Side-chain swaps in an antibody against a DUF3846 protein

Our target is a DUF3846 domain-containing protein from Flavobacteriales: MIARVKIDGNYLETLDSEGRKIARTYCKAMLLGNSSKIVIVQDGNYIEVLDQDLKKIARKFLKIDRFLGASGDTFSVQSGNYAETYNMECKQISRNYSK

We start from this antibody Fv, its heavy (H:) and light (L:) chains each numbered sequentially: VH: QVQLVQSGAEVKKPGASVKVSCKVSGYSITDDVIHWVRQAPGKGLEWMGGFDSKDGETIYAQKFQGRVTMTEDTSTDTAYMELSSLRSEDTAVYYCATLNDIVVTDSDYVPWGQGTLVTVSS VL: QSVVTQPPSVSAAPGQKVTISCSGSSSKFEDDLFSWYQQLPGTAPKLLIYDDDDRPSGIPDRFSGSKSGTSATLGITGLQTGDEADYYCGTLSRDSIYVVFGGGTKLTVL

Predicted structure:
Amino acid sequence: MIARVKIDGNYLETLDSEGRKIARTYCKAMLLGNSSKIVIVQDGNYIEVLDQDLKKIARKFLKIDRFLGASGDTFSVQSGNYAETYNMECKQISRNYSK
Amino acid sequence: QVQLVQSGAEVKKPGASVKVSCKVSGYSITDDVIHWVRQAPGKGLEWMGGFDSKDGETIYAQKFQGRVTMTEDTSTDTAYMELSSLRSEDTAVYYCATLNDIVVTDSDYVPWGQGTLVTVSS
Amino acid sequence: QSVVTQPPSVSAAPGQKVTISCSGSSSKFEDDLFSWYQQLPGTAPKLLIYDDDDRPSGIPDRFSGSKSGTSATLGITGLQTGDEADYYCGTLSRDSIYVVFGGGTKLTVL
């Protein structure tokens, strides 16, 4: 389980609840956030979902206005006037009007 | 399991139009980008264009601009490609595919439709 | 117009190694993501390599990809007769849905 994600230069690290390194990888993509299960990064107009070992689970061409957060095996983004939630395979599971 | 299932083979006369369907199963098409790629007998893959259902962005390859229309029906999770003013050189297998998106739980990571043969003959 | 160019054919004996090049025509390809597809006769293309050098879990490690500048290379070692197929490179833009395919390379295993 991911307790924390750390940026070290161009490297991304996942750490457990005891501060031990789970994984470390070279990553030029921008870290958006994480949950205890997944890490979300952005590379151009691509959103990528990584597991705790920093292995790619899915990548989607997805233009977003803002990252809203990740929880469990899902993440949420703002796109126009909508908050959209995606599962870890980058499939949309809900869409709600938000402002 | 995600699948792209295309409509059956078609035989057309020169000057007609053809509309090929691509039904997505296993999830909703509402935020997908669907591409159309054709392949004439013995020839290479030829990208025709793509449609992003999320914002309606559509890009057609210049060769097909003016003859091709790509649409989607989100209520049936079906993408369509229509090619008009058919000629014999439009005889090809037409594929739909997602191309941009990778999912490691899909059997091929990037799903393709099975292909639709369109034969244009007089 | 932005194109990628592949050799039309390559050949080698079983057990040997081949490489297939994919050369981009402009600097835009420095930022693009390269993919490789295998097409066996009568079938839809199948992904071999994505994101320049990543391999789907069902693809043997004798298939490899690399990128240098605007060019990509598919490497196949330990050639088998079942590798006889057409191979395509494709590129994805980071900013749009525009796609570029190479003309394809026919691999013959002699």

Every structure and binding outcome here is a computed prediction, and nothing has been measured.

1. We begin with H:D52E in CDR-H2, and predicted binding is unchanged. H:Asp52 only grazes the target's Phe61, while the longer glutamate rests against it, and nearby H:Lys54 gains a hydrogen bond to the target backbone at Lys63. These additions bring no clear benefit, so the starting design remains our template, the best design so far, on which each mutant is built.

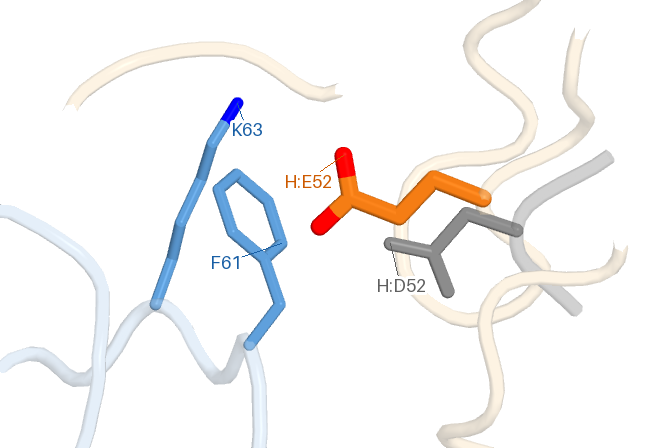
H:D52E beside target Phe61 and Lys63, with the old side chain in gray, the new one in orange and target residues in blue. In every panel, a dashed line is a polar contact in that particular model; a bond that most other predictions lack is treated as absent in the text.

2. Next is L:Y50R, in the framework, where the predicted effect is neutral. The tyrosine just brushes target Lys56, and the arginine finds no lasting partner. Elsewhere, L:Arg94 settles against target Asp43, while L:Asp54 loses its salt bridge to Lys56. We keep the tyrosine.

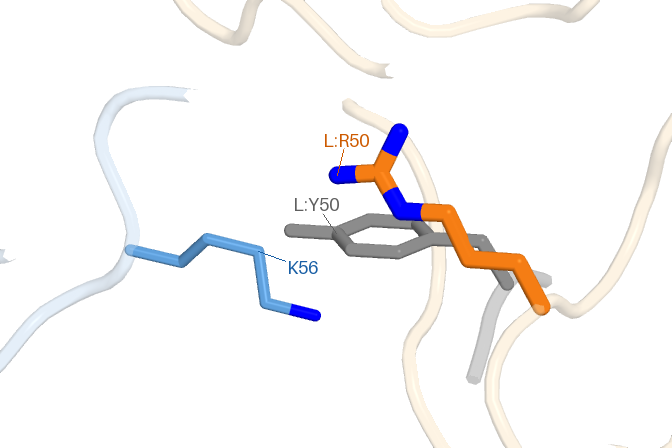
L:Y50R near target Lys56.

3. The swap L:D95T in CDR-L3 is predicted to strengthen binding. Aspartate and threonine both hydrogen-bond to target Asn45 through their own backbone, so the contacts do not explain the gain. This mutant becomes the template.

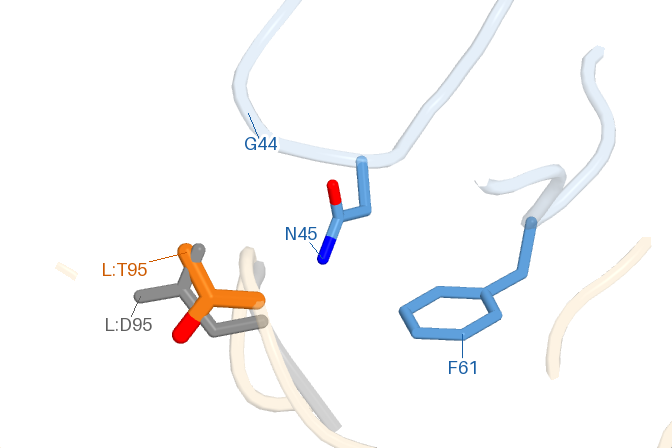
L:D95T with target Gly44, Asn45 and Phe61.

4. One position along, with L:R94K, the modelled interface improves. Lysine preserves the arginine's salt bridge to target Asp43 and its main-chain hydrogen bond with Asn45, and also nestles against Asp43. A slimmer positive group may simply fit this acidic spot better. The template now carries L:R94K/L:D95T.

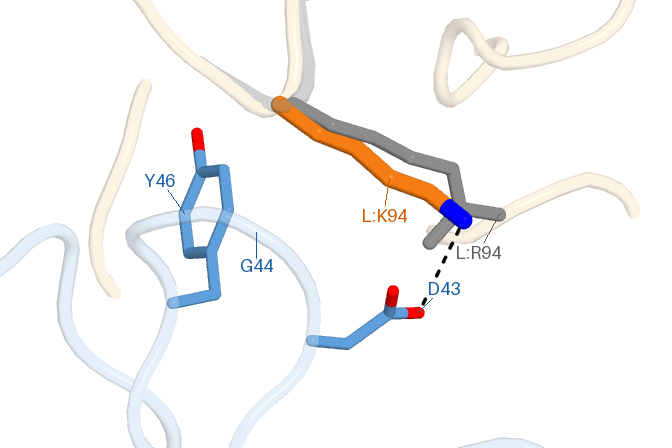
L:R94K with target Asp43, Gly44 and Tyr46.

5. For H:I102Y in CDR-H3, predicted binding is reduced. H:Ile102 lies against Arg59, on a target strand, and their backbones are hydrogen-bonded. Tyrosine retains all this and adds a hydrogen bond to target Glu48, so no lost contact accounts for the result. Perhaps the larger ring is harder to accommodate. Isoleucine stays.

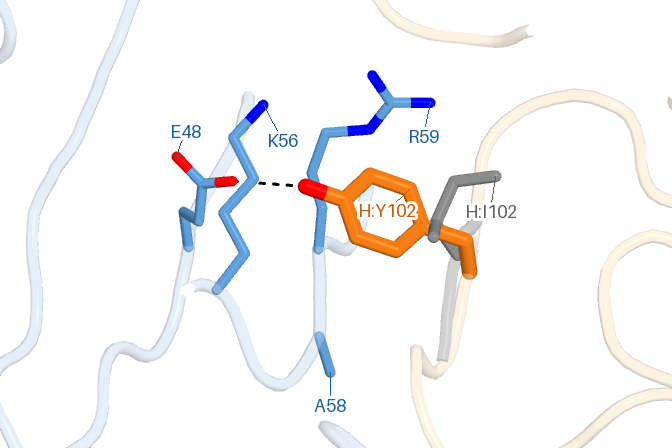
H:I102Y among target Glu48, Lys56, Ala58 and Arg59.

6. The mutant H:I102N/L:L33D has a strongly negative predicted effect. Asparagine holds the backbone bond to target Arg59 but gives up isoleucine's close packing. In CDR-L1, the swap trades leucine's contact with target Tyr46 for a salt bridge to Arg59, and both L:Asp33 and L:Asp51 now sit near the target's negative Asp43. H:Asn100 also loses its backbone bond to Arg59. Poorer packing and charge repulsion are plausible causes, though we cannot separate the swaps, and neither is kept.

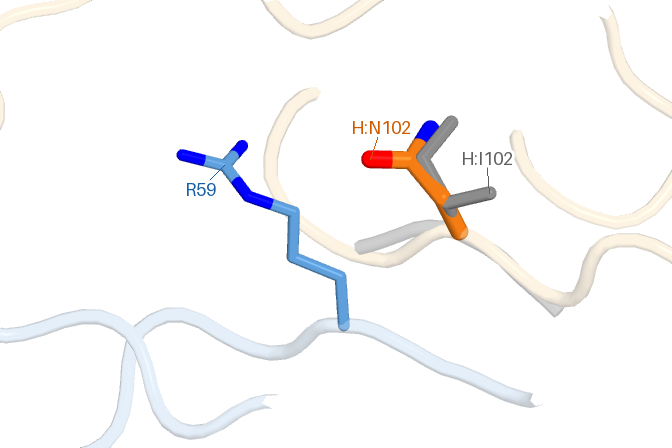
H:I102N beside target Arg59.

7. With H:N100D/L:L92I, which changes both CDR3 loops, the modelled interface deteriorates sharply. H:Asp100 still lies against target Tyr46 and Phe61 and bonds to Arg59 through its backbone, but the asparagine's hydrogen bond to Tyr46 is gone. L:Ile92 meets Tyr46 more fully than leucine does, while L:Asp51 loses its packing against Arg59. Placing a charge between aromatic rings may be costly, but either swap could be responsible. The template stands.

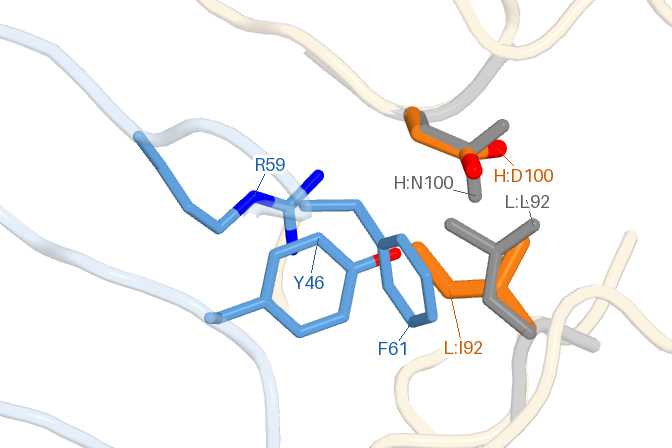
H:N100D/L:L92I with target Tyr46, Arg59 and Phe61.

8. Now we take L:L92N alone, which is predicted to weaken binding. Leucine makes glancing contact with target Tyr46 and Arg59, and asparagine skims only Tyr46. So small a difference explains little, although leucine's shape and nonpolar surface may help support this part of CDR-L3. We retain it.

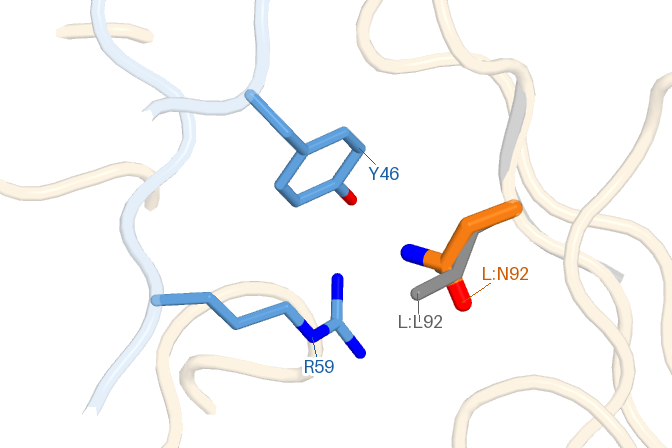
L:L92N near target Tyr46 and Arg59.

9. Back in CDR-H3, H:I102P greatly reduces predicted binding. The backbone hydrogen bond with target Arg59 disappears, along with most of the contact there. Proline has no amide hydrogen and restricts the main chain, which probably spoils the pairing with the target strand. The whole antibody shifts: H:Val33 and L:Lys94 move against target Phe61 and Tyr46, while heavy-chain packing at target Lys60, Leu62 and Glu89 is lost. We set this mutant aside.

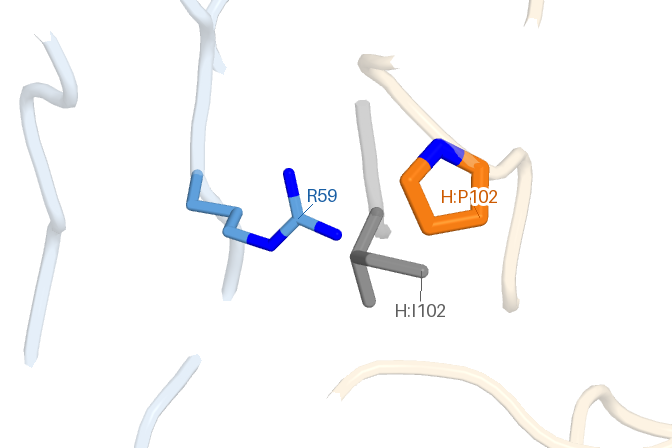
H:I102P beside target Arg59.

10. For L:D51T in CDR-L2, the predicted effect is negative. The aspartate forms salt bridges with target Lys56 and Arg59, despite lying near the like-charged Glu48. Threonine removes that repulsion but offers only a hydrogen bond to Arg59. The attraction to this basic patch seems to outweigh the repulsion, and aspartate remains.

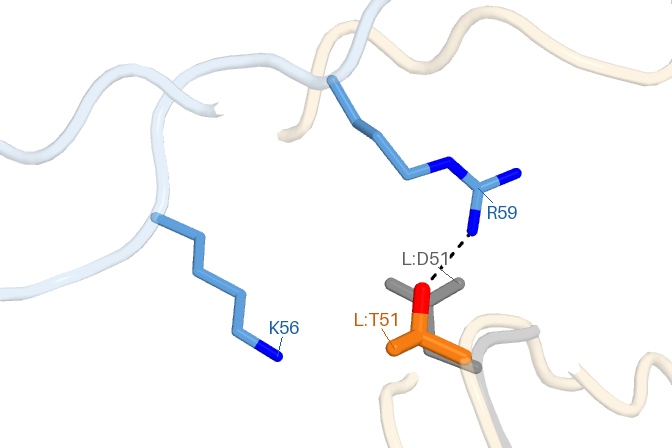
L:D51T with target Lys56 and Arg59.

11. Combining CDR-L1 and CDR-L2 swaps in L:L33W/L:D54E is predicted to weaken binding. Tryptophan covers target Tyr46, as leucine does, and extends to Arg59, where L:Asp51 loses its packing. L:Glu54 keeps the aspartate's charge but not its salt bridge to target Lys56. Crowding by the indole or the missing bridge could contribute, although that bridge also vanishes in mutant 2 without a net cost. Neither swap goes forward.

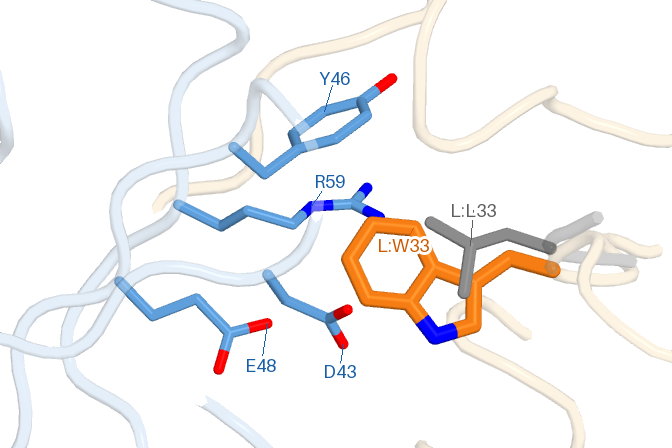
L:L33W among target Asp43, Tyr46, Glu48 and Arg59.

12. With H:K54L/L:S96L, in CDR-H2 and CDR-L3, predicted binding is severely reduced. In the template, H:Lys54 leans on target Leu62, hydrogen-bonds to Ser79 and pairs with Glu84, whereas L:Ser96 hardly reaches Phe61. The mutant cannot be placed reliably on the target, so its contacts are unknown. Losing the lysine's charged tip is a reasonable suspect, but an unproven one. We stay with the template.

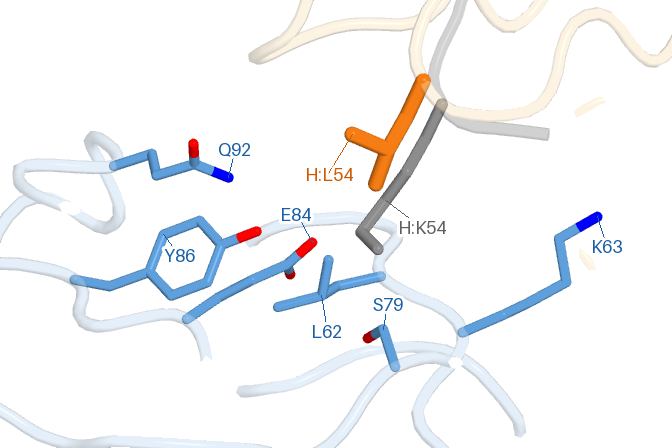
H:K54L overlaid on the template's pose, with target Leu62, Ser79, Glu84 and their neighbours.

13. In the mutant H:V104W/L:D51Y, the modelled interface deteriorates. In CDR-H3, tryptophan keeps valine's backbone bond with target Ile57 and spreads its contact from Lys56 and Ile57 onto Ala58 and Arg59. L:Tyr51 lies against Arg59 but cannot make the aspartate's salt bridges. H:Asn100 loses its backbone bond to Arg59, and H:Ile102 its packing there. Together, the bulky rings appear to disrupt more than they add, and both are dropped.

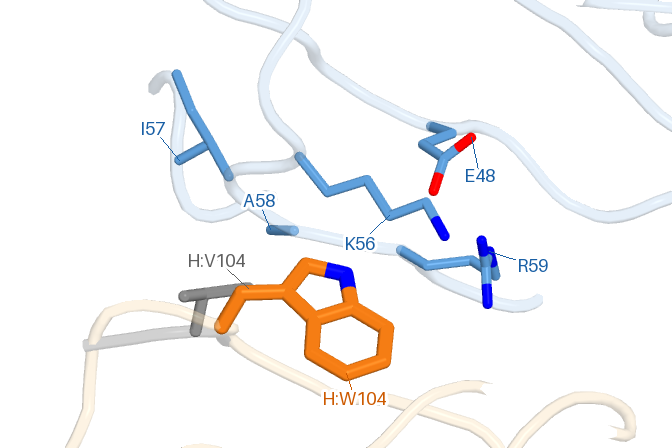
H:V104W with target Glu48 and Lys56 through Arg59.

14. For H:D52L/H:D101T, in CDR-H2 and CDR-H3, the predicted effect is positive. In the current template, H:Asp52 forms a salt bridge with target Lys63, and leucine exchanges this for nonpolar contact with Phe61. H:Thr101 only brushes target Arg59 and Lys60, giving up the aspartate's salt bridge to Lys60 and hydrogen bond to the Phe61 backbone. Covering the aromatic ring, or having less charge to strip of water, may repay those losses, but neither swap can be credited alone. Both enter the template.

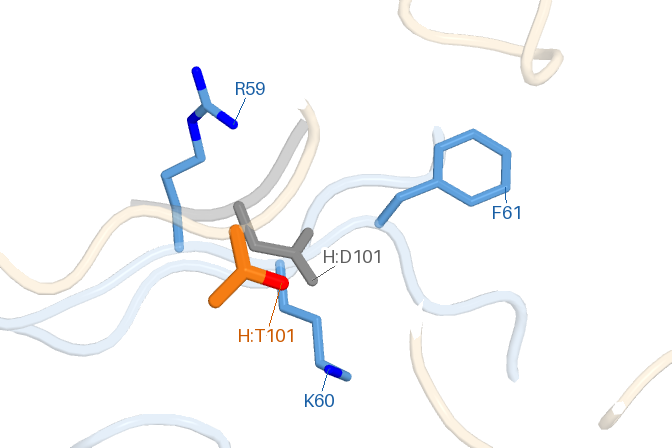
H:D101T with target Arg59, Lys60 and Phe61.

15. The pair H:D32G/H:K54L is predicted to weaken binding markedly. In CDR-H1, aspartate and glycine alike have only marginal contact with target Lys60. H:Leu54, however, loses the lysine's links to target Ser79 and Glu84 and merely skims Lys60 and Tyr86. Meanwhile H:Asn100 eases off target Phe61, and H:Asp106 approaches the like-charged Glu89. As in mutant 12, suspicion falls on the missing lysine, though glycine could also loosen its loop. We keep neither.

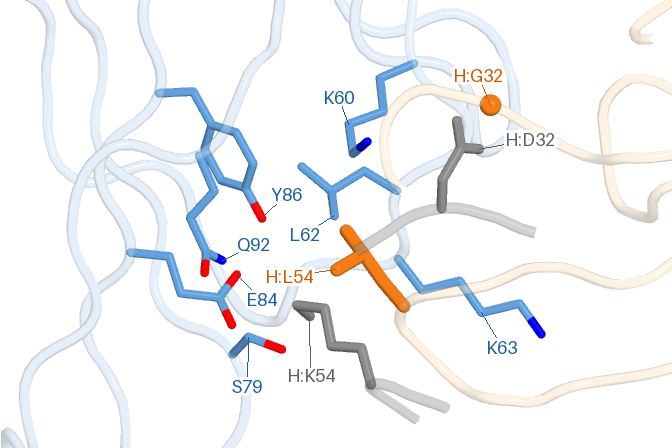
H:D32G/H:K54L with target residues including Lys60, Ser79, Glu84 and Tyr86.

16. With H:G26A/H:N100Y, the modelled interface deteriorates badly. In CDR-H1, alanine loses glycine's faint contact with target Lys91. H:Tyr100 touches target Tyr46 and keeps the backbone bond to Arg59, but lacks asparagine's hydrogen bond to Tyr46 and its contact with Phe61. That hydrogen bond is also missing in mutant 7, suggesting that the small amide suits this site, although each case involves a second swap. The template is unchanged.

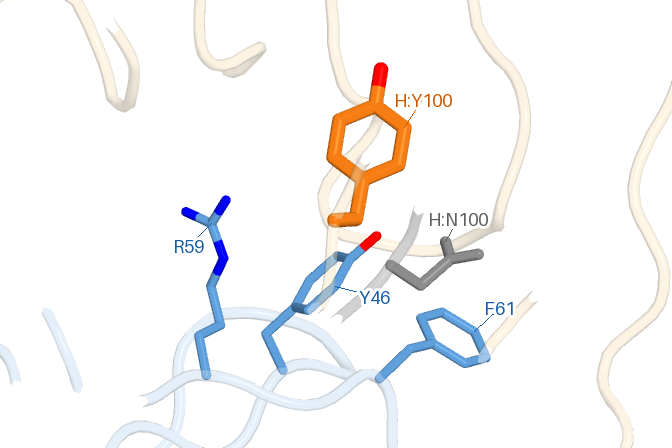
H:N100Y with target Tyr46, Arg59 and Phe61.

17. For H:I102D/L:T95F, predicted binding is greatly reduced. L:Phe95 keeps the backbone bond to target Asn45 and adds contact with Gly44. H:Asp102 keeps its main-chain bond with target Arg59, but loses isoleucine's packing and forms no salt bridge in return. Nonpolar contact may matter more here than opposite charge, though the phenylalanine could share the blame. Neither swap is adopted.

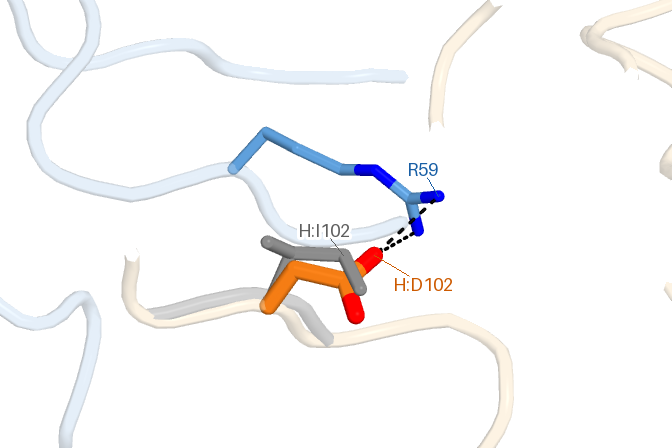
H:I102D beside target Arg59.

The best design overall is mutant 14, which carries H:D52L/H:D101T/L:R94K/L:D95T. Its predicted binding is much improved over the start, and its interface is modelled with confidence.

Here is its sequence: VH: QVQLVQSGAEVKKPGASVKVSCKVSGYSITDDVIHWVRQAPGKGLEWMGGFLSKDGETIYAQKFQGRVTMTEDTSTDTAYMELSSLRSEDTAVYYCATLNTIVVTDSDYVPWGQGTLVTVSS VL: QSVVTQPPSVSAAPGQKVTISCSGSSSKFEDDLFSWYQQLPGTAPKLLIYDDDDRPSGIPDRFSGSKSGTSATLGITGLQTGDEADYYCGTLSKTSIYVVFGGGTKLTVL

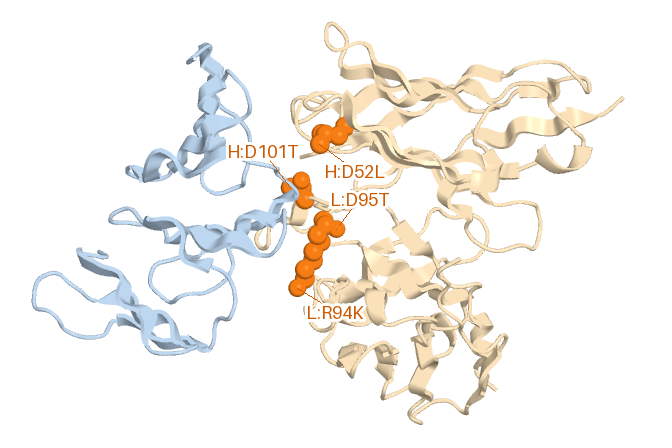
The final complex, with the target in pale blue, the antibody in pale orange and the side chains changed by H:D52L/H:D101T/L:R94K/L:D95T as orange spheres.

So what does this target want from a binder? The predictions favor a CDR-H3 whose backbone pairs with the target strand at Ile57 and Arg59, using compact, branched nonpolar residues such as H:Val104 and H:Ile102. Around the target's aromatic rings they favor uncharged company: L:Leu33 against Tyr46, with L:Leu92 nearby, H:Leu52 and L:Ile97 against Phe61, and H:Asn100 hydrogen-bonded to Tyr46.

Charge is favored at particular sites. L:Asp51 faces target Lys56 and Arg59, L:Lys94 meets Asp43, and H:Lys54 reaches Ser79 and Glu84. Neutral threonine is preferred to aspartate at L:95, and serves at H:101 when accompanied by H:Leu52. The preferences at H:54, H:100, H:104 and L:33 are less certain, because they rest on paired swaps.

The predictions argue against proline in the paired backbone, small polar replacements for H:Ile102, bulky rings around target Arg59, and removing the charge of L:Asp51 or, probably, H:Lys54. On this surface, extra contacts alone are a poor guide to better predicted binding.